The surface we were looking at lay on RsfS, the ribosomal silencing factor of Haemophilus influenzae. Its floor was a set of strands, where a tryptophan, a valine and an isoleucine sat among acidic side chains. Loops bordered that floor, and a helical stretch near the C terminus added more aromatic and aliphatic surface. The binder covering it was a nanobody.

The target sequence was: MALVEFLMETLDGLKGTDIVHFDVRGKSSITDNMIICTGTSSRQVSAMADNLITECKKAGFETFGEEGKNTADWIVVDLGQAIVHIMQRDAREMYQLEKLWA

The starting nanobody was: EVQLLESGGGEVQPGGSLRLSCAASGFTLAFWPMSWYRQAPGKQREWVSEIILDGSTSYAESVKGRFTISRDNAKNTLYLQMSSLRAEDTAVYYCAKIEFKGGEPVVDHWGQGTLVTVKP

Computed backbone of the complex, before any changes:
Amino acid sequence: MALVEFLMETLDGLKGTDIVHFDVRGKSSITDNMIICTGTSSRQVSAMADNLITECKKAGFETFGEEGKNTADWIVVDLGQAIVHIMQRDAREMYQLEKLWA
Amino acid sequence: EVQLLESGGGEVQPGGSLRLSCAASGFTLAFWPMSWYRQAPGKQREWVSEIILDGSTSYAESVKGRFTISRDNAKNTLYLQMSSLRAEDTAVYYCAKIEFKGGEPVVDHWGQGTLVTVKP
Repeated sequence: MALVEFLMETLDGLKGTDIVHFDVRGKSSITDNMIICTGTSSRQVSAMADNLITECKKAGFETFGEEGKNTADWIVVDLGQAIVHIMQRDAREMYQLEKLWA
Repeated sequence: EVQLLESGGGEVQPGGSLRLSCAASGFTLAFWPMSWYRQAPGKQREWVSEIILDGSTSYAESVKGRFTISRDNAKNTLYLQMSSLRAEDTAVYYCAKIEFKGGEPVVDHWGQGTLVTVKP
């Protein structure tokens, strides 16, 4: 899927780590794809989210929203057919979103 | 602006049922862990139940089998179906949006609360 490949490549270029993708059709009612990425600080998490949205718009992918910037330990970017979770390591380990979609 | 508006509280007899609602605005409820808490008179606020992103649920031991947390993503609304109510369930019930900060889950926003009274 072009959107998922673009998101994975873009997050890697933004120095995100442990970037994983799950096809969640039949498992989630809110999207087709979940992408989870780790950032090292609230500042990096926030910057990755902002830059991801900018790059998506430049590439012609519609962005539907961004949530969680107040704390910036966990930001969600809604691309419609994909939802991207950008999380600090502690938040990612606490909620273990990979287990939900594996 | 994030808002959480609880409703559905009231008086019931022991063994009765109530359904609480929490209408959310300013954010997408399904993207975040959502919880119910309660606070009985003179006690600290305690966790009751949580629903997470894939719809998986968890419950405090004291309410397991009697309470069911759920959500309606289209209405952006969280629910707590309470049954087999007991006097010790009397409390103000709050819904809460959960985020993460400083190595811990934190409540990002609280609702105003809705009172549930189970008659003795």

No affinities were measured; every structure and outcome here was a computed prediction. Numbering ran sequentially along each chain, with no antibody scheme.

At the start, the nanobody's CDR1 lay across the strands, CDR2 reached the target's C-terminal end, and CDR3 met a loop and the neighbouring helical surface. Each step put one or two mutations into the baseline, meaning the best nanobody so far, and was judged against it.

We began with Phe31→Leu/Lys101→Gly, and once these mutations were made, the predicted interaction was undermined. In CDR1, Phe31 had rested against the target's Ile30, Glu67, Val76, Asp78 and Ile83, while Lys101 in CDR3 had touched target Thr71. Both side chains shrank, but the variant could not be placed reliably, and either change might have been responsible.

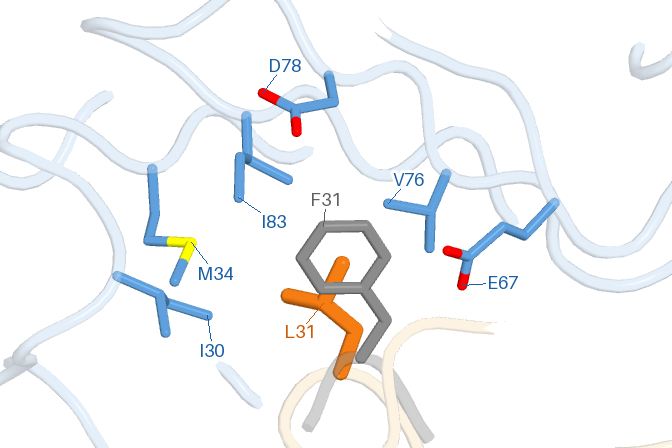
Phe31→Leu among target Ile30, Glu67, Val76 and Ile83, with the old side chain gray, the new one orange and the target's residues blue. Only one of the repeated predictions is pictured each time, with dashes for its possible hydrogen bonds; a bond that most other predictions lack is treated as absent in the text.

The Thr28→Lys/Trp32→Met variant was expected to bind worse. Both original residues had hydrogen-bonded to target Glu67, and Trp32 had also lain against the target's Gly68, Trp74 and Val76. A lysine near a glutamate might sound attractive, but no dependable structure emerged to support a salt bridge, and methionine lacked the indole's hydrogen-bond donor.

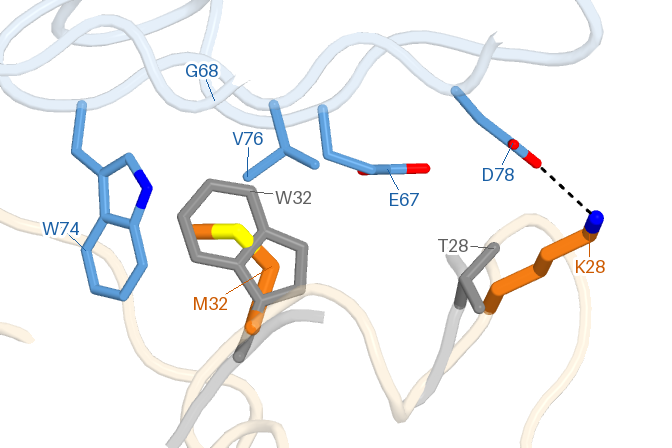
Thr28→Lys/Trp32→Met beside target Glu67, Gly68, Trp74, Val76 and Asp78.

With Phe100→Tyr, modelled recognition continued about unaltered. This CDR3 ring had contacted the target's Asp73, Asp90, Ala91, Met94 and Tyr95. Tyrosine added a hydrogen bond to the Asp90 backbone but left Asp73 and Tyr95, the latter picked up by the binder's Pro105. Gains and losses apparently cancelled, and the baseline kept phenylalanine.

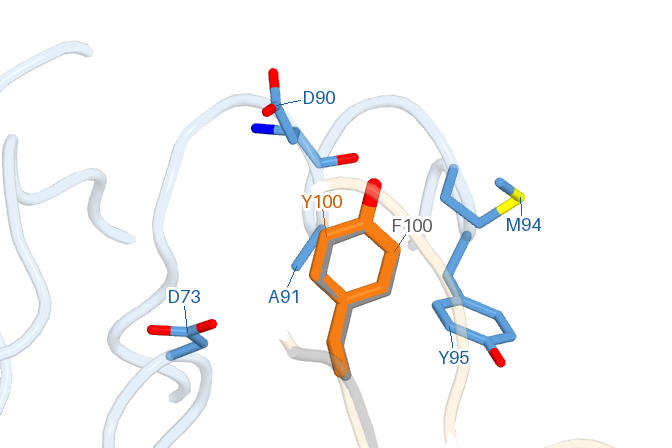
Phe100→Tyr with target Asp73, Asp90, Ala91, Met94 and Tyr95.

Once Trp32→Leu was made, the computed interaction was severely weakened, and the nanobody had no convincing position on the target. Because this mutation came alone, the loss belonged to position 32. Leucine could not donate a hydrogen bond to target Glu67, and presumably covered Trp74 and Val76 less well than a broad, flat indole.

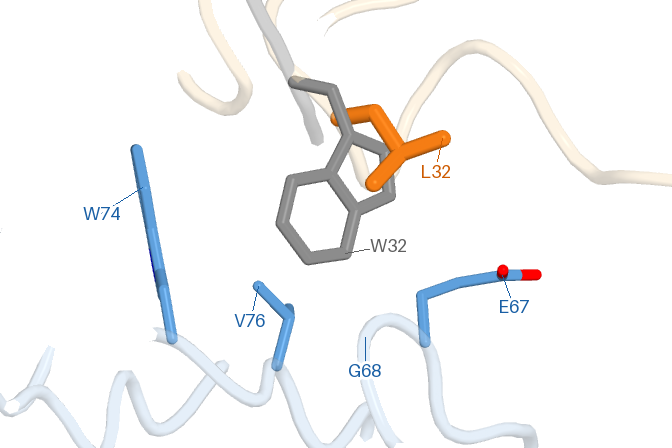
Trp32→Leu against target Glu67, Gly68, Trp74 and Val76.

The Trp32→Phe/Asp54→Asn variant was predicted to bind far worse. Phenylalanine kept an aromatic ring but gave up the donor, while asparagine removed a CDR2 charge beside the target's Leu100 and Trp101. The new contacts were uncertain, so this paired change only hinted that aromatic character was not enough at position 32.

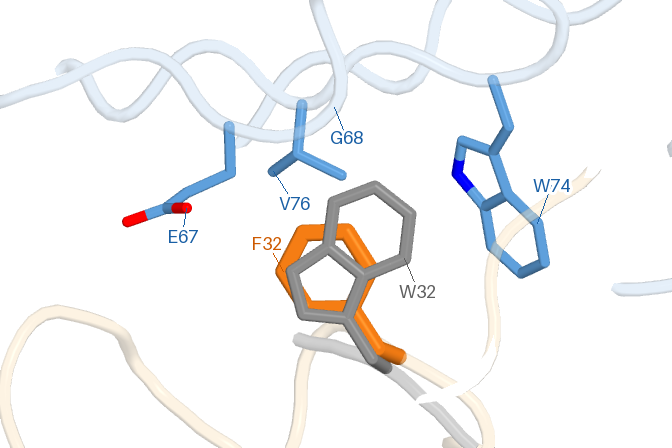
Trp32→Phe near target Glu67, Gly68, Trp74 and Val76.

With Phe31→Ser/Lys101→Arg, predicted recognition deteriorated sharply. Arginine preserved the positive charge near target Thr71, whereas serine offered only a small polar group where a ring had met the target's Ile30, Val76 and Ile83. That made serine the likelier cause, though there was no trustworthy model to check.

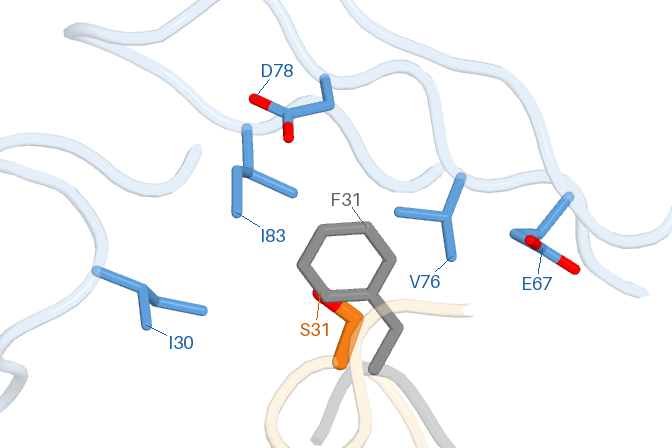
Phe31→Ser among target Ile30, Glu67, Val76, Asp78 and Ile83.

Once Thr28→Ser/Trp32→Leu was introduced, the modelled interaction was badly undermined. Serine retained a hydroxyl that could in principle reach target Glu67, although the geometry remained unresolved. Leucine at position 32 had already been very costly alone, and the serine brought no evident rescue.

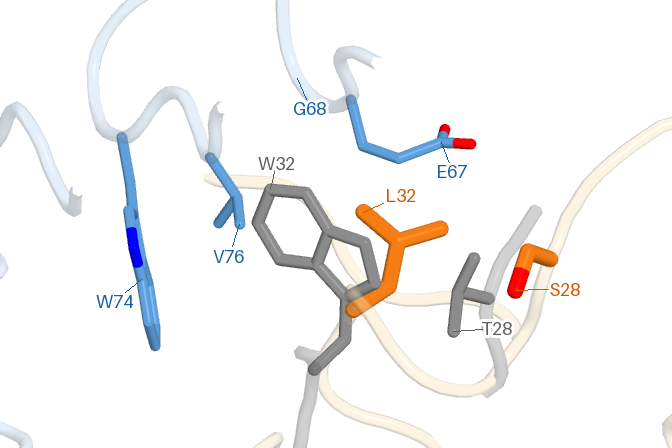
Thr28→Ser/Trp32→Leu with target Glu67, Gly68, Trp74 and Val76.

The Phe31→Lys/Ile52→Val variant bound far worse in the calculation, which settled on no clear arrangement. Lysine would have brought a charge to the hydrophobic patch under Phe31, and the target's nearby Glu67 and Asp78 apparently offered too little compensation. Valine also shortened the side chain that had touched target Leu100, so the blame could not be divided.

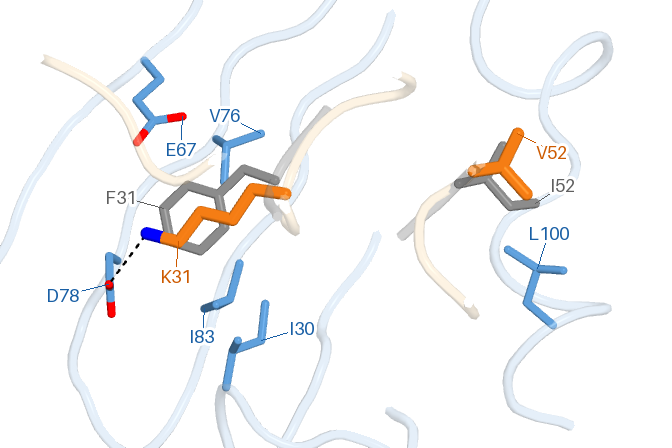
Phe31→Lys/Ile52→Val with target Ile30, Glu67, Val76, Asp78, Ile83 and Leu100.

With Pro33→Tyr, computed recognition fell steeply. The compact proline had nestled against the target's Trp74 and Tyr95. Tyrosine may have been too bulky for that space, or CDR1 may have needed proline's backbone restraint; the variant's placement was too doubtful to tell. The starting nanobody was still the baseline.

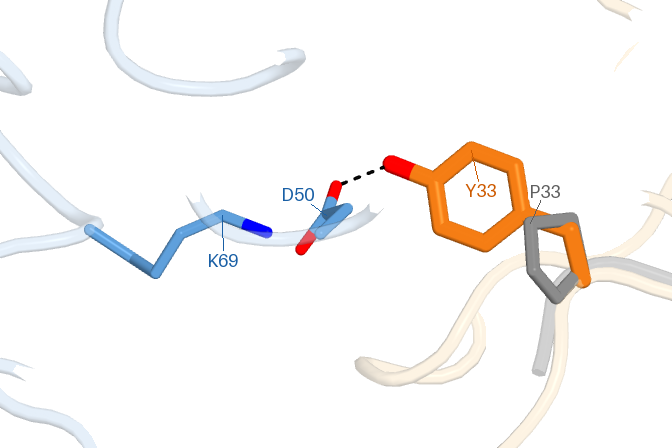
Pro33→Tyr, with the old binder laid onto the new pose and target Asp50 and Lys69 drawn.

Once Leu53→Met/Phe100→Val was made, the predicted interaction was strengthened, and both mutations entered the baseline. In CDR2, Leu53 had touched the target's Trp74 and Leu97, and methionine now met Trp74 and Tyr95. Valine kept the old phenylalanine's contacts with target Ala91 and Tyr95 and exchanged the others for Trp74. Both new side chains thus gathered around the same aromatic pair, perhaps fitting it more closely, though neither could be credited alone.

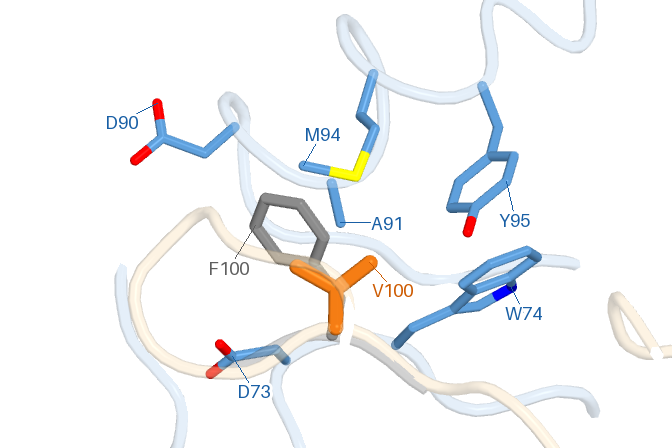
Phe100→Val among target Asp73, Trp74, Asp90, Ala91, Met94 and Tyr95.

The Phe31→Leu/Val100→Phe variant was expected to bind far worse than this new baseline. It removed the CDR1 ring from the strands and restored a bulky one where valine had met the target's Trp74, Ala91 and Tyr95. No credible complex was obtained, and keeping Met53 was not enough to offset the pair.

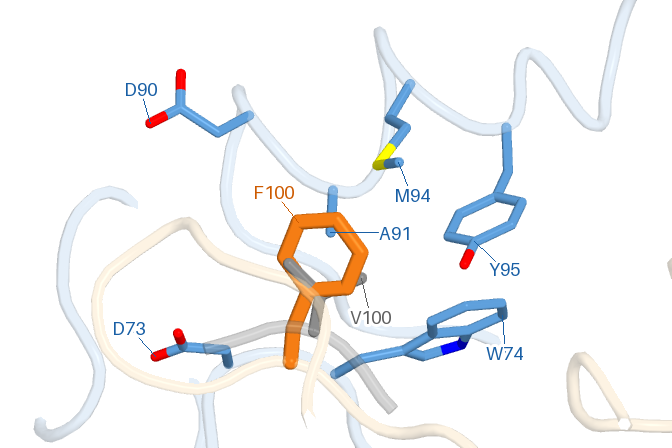
Val100→Phe beside target Asp73, Trp74, Asp90, Ala91, Met94 and Tyr95.

With Val100→Phe/Lys101→Gly, modelled recognition deteriorated greatly. Phenylalanine contacted the target's Asp73, Asp90 and Ala91, abandoning Trp74 and Tyr95. Lys101 had only grazed target Thr71 and Asp73, and glycine still brushed Asp73. CDR2 shifted too: among other changes, Met53 lost target Tyr95 and Asp54 lost target Trp101, while Ser58 gained a hydrogen bond to target Lys99. Poorer packing on the aromatics was a plausible cause, although glycine might also have loosened CDR3.

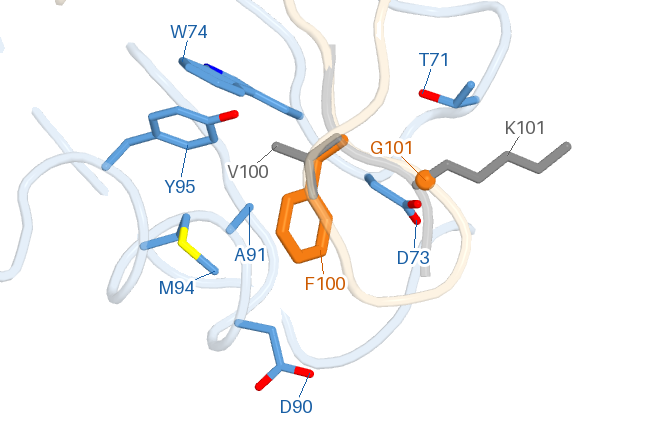
Val100→Phe/Lys101→Gly with target Thr71, Asp73, Trp74, Asp90, Ala91 and Tyr95.

Once Phe27→Asp was made, the computed interaction was slightly strengthened, and the aspartate was carried forward. Phe27 in CDR1 had scarcely reached target Glu67. Aspartate sat against it, bringing two negative charges close together, which would ordinarily be unfavorable. The contacts did not explain this small gain.

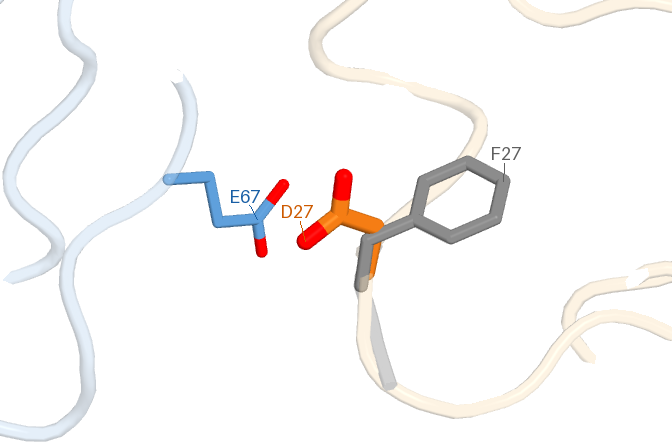
Phe27→Asp next to target Glu67.

The Phe31→Leu variant, now with no accompanying mutation, was predicted to bind far worse. Leucine held on to the target's Ile30 and Ile83 but lost Glu67, Val76 and Asp78. Farther away, contacts rearranged, with Met53 leaving target Leu100 and Val100 leaving target Trp74. Hydrophobicity alone therefore seemed insufficient at position 31, where the ring's breadth probably helped seat the whole nanobody.

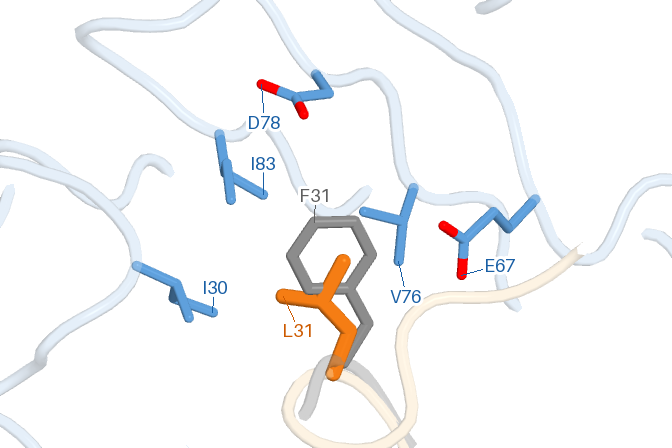
Phe31→Leu against target Ile30, Glu67, Val76, Asp78 and Ile83.

With Thr28→Asn, predicted recognition stayed about level, and threonine remained in the baseline. It had hydrogen-bonded to target Glu67 through both backbone and side chain, whereas asparagine kept only the backbone bond. Some packing shifted in CDR2 and CDR3 as well, but the simplest reading was that the side-chain bond contributed little.

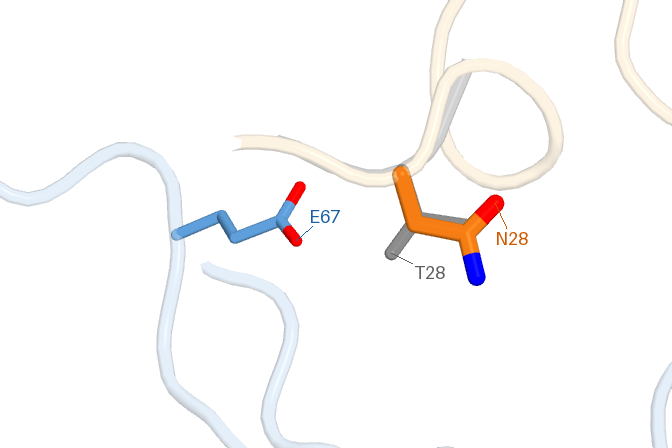
Thr28→Asn beside target Glu67.

Once Asp27→Phe/Trp32→Phe was made, the modelled interaction was heavily undermined, leaving no reliable view of the contacts. The first mutation merely undid a slight gain, so suspicion fell on the second. Phenylalanine again lacked the indole nitrogen that had hydrogen-bonded to target Glu67, and offered less surface to the strands.

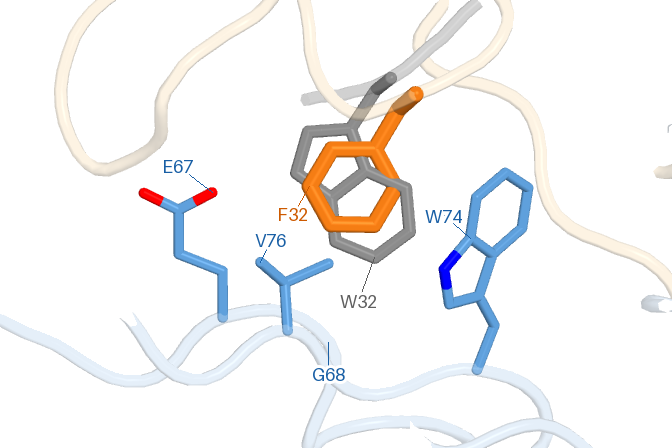
Trp32→Phe among target Glu67, Gly68, Trp74 and Val76.

The Met53→Phe variant was computed to bind worse. In this baseline, methionine lay against the target's Trp74, Tyr95 and Leu100. The ring kept Trp74 and traded the others for Met34, His85, Leu97 and Trp101. Meanwhile the binder's Val100 lost target Trp74, Met94 and Tyr95, meeting Thr71 and Asp73 instead. The larger, stiffer residue seemed to have found new partners at the expense of CDR3.

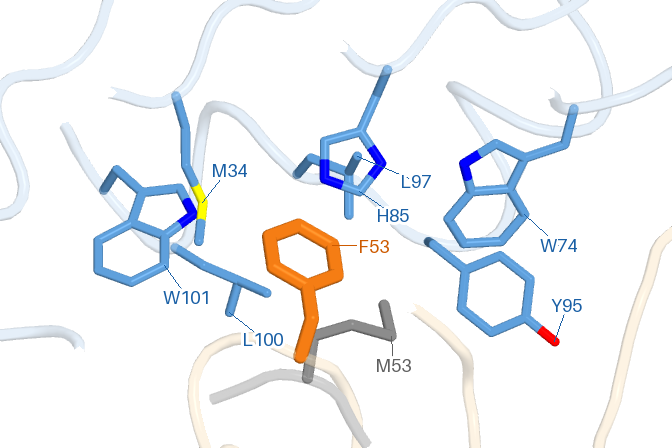
Met53→Phe with target Met34, Trp74, His85, Tyr95, Leu97, Leu100 and Trp101.

With Trp32→Ile, expected recognition deteriorated severely, and the nanobody's position became uncertain. Like leucine, isoleucine offered neither a donor for target Glu67 nor a flat face for Gly68, Trp74 and Val76, which probably accounted for their similar fates.

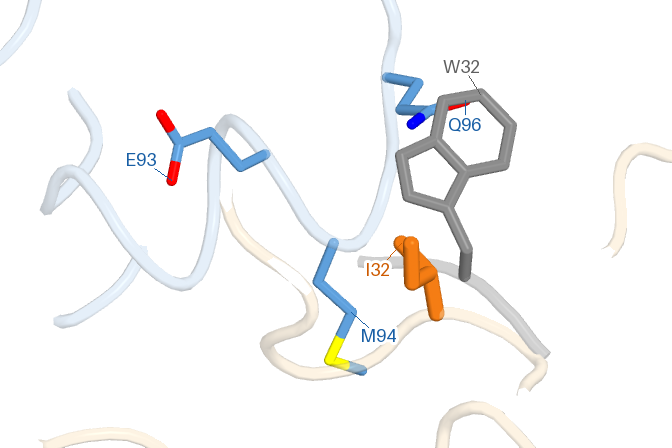
Trp32→Ile, with the old binder laid onto the new pose and target Glu93, Met94 and Gln96 drawn.

Once Glu99→Thr was made, the predicted interaction was greatly strengthened, and this variant became the baseline. Glu99 in CDR3 had hydrogen-bonded to target Thr71. Threonine only skimmed Thr71 and Trp74, but the binder's Asp108 gained a hydrogen bond to target Asn70. A shorter, neutral side chain may have let CDR3 settle, or eased repulsion from an acidic surface. Its own faint contacts could not account for so large a gain.

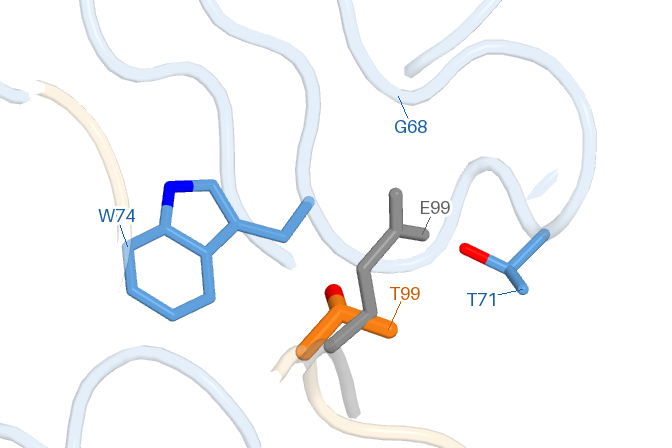
Glu99→Thr near target Gly68, Thr71 and Trp74.

That step gave the best design of the series, which carried Phe27→Asp/Leu53→Met/Glu99→Thr/Phe100→Val. Its interface was modelled with confidence, and it was predicted to bind far better than the start.

Its sequence was: EVQLLESGGGEVQPGGSLRLSCAASGDTLAFWPMSWYRQAPGKQREWVSEIIMDGSTSYAESVKGRFTISRDNAKNTLYLQMSSLRAEDTAVYYCAKITVKGGEPVVDHWGQGTLVTVKP

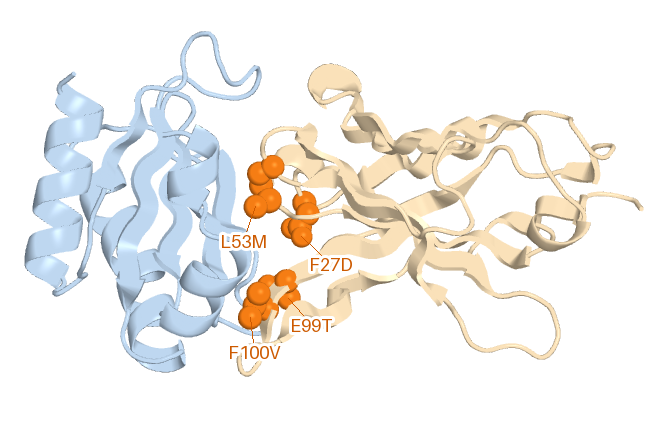
The whole final complex, with the target pale blue, the binder pale orange and the side chains that differ from the start as orange spheres.

So what did this target want from a binder? The predictions favored a CDR1 with phenylalanine at 31, spanning the target's Ile30, Val76 and Ile83; tryptophan at 32, covering the strands and hydrogen-bonding to target Glu67; and proline at 33, against target Trp74 and Tyr95. Every variant that altered one of those three fared worse. Position 28 accepted asparagine with its backbone hydrogen bond intact, and aspartate at 27 was a slight, unexplained preference.

Around the target's Trp74 and Tyr95, the predictions favored a flexible methionine at binder position 53 together with a compact valine at 100. At 99 they strongly preferred a small, neutral threonine to glutamate, in a model where Asp108 reached target Asn70. What they argued against was shrinking the CDR1 aromatics, putting a bulky ring at 33 or 53 and probably at 100, and judging a side chain by its own contacts without asking what happened to the rest of the interface.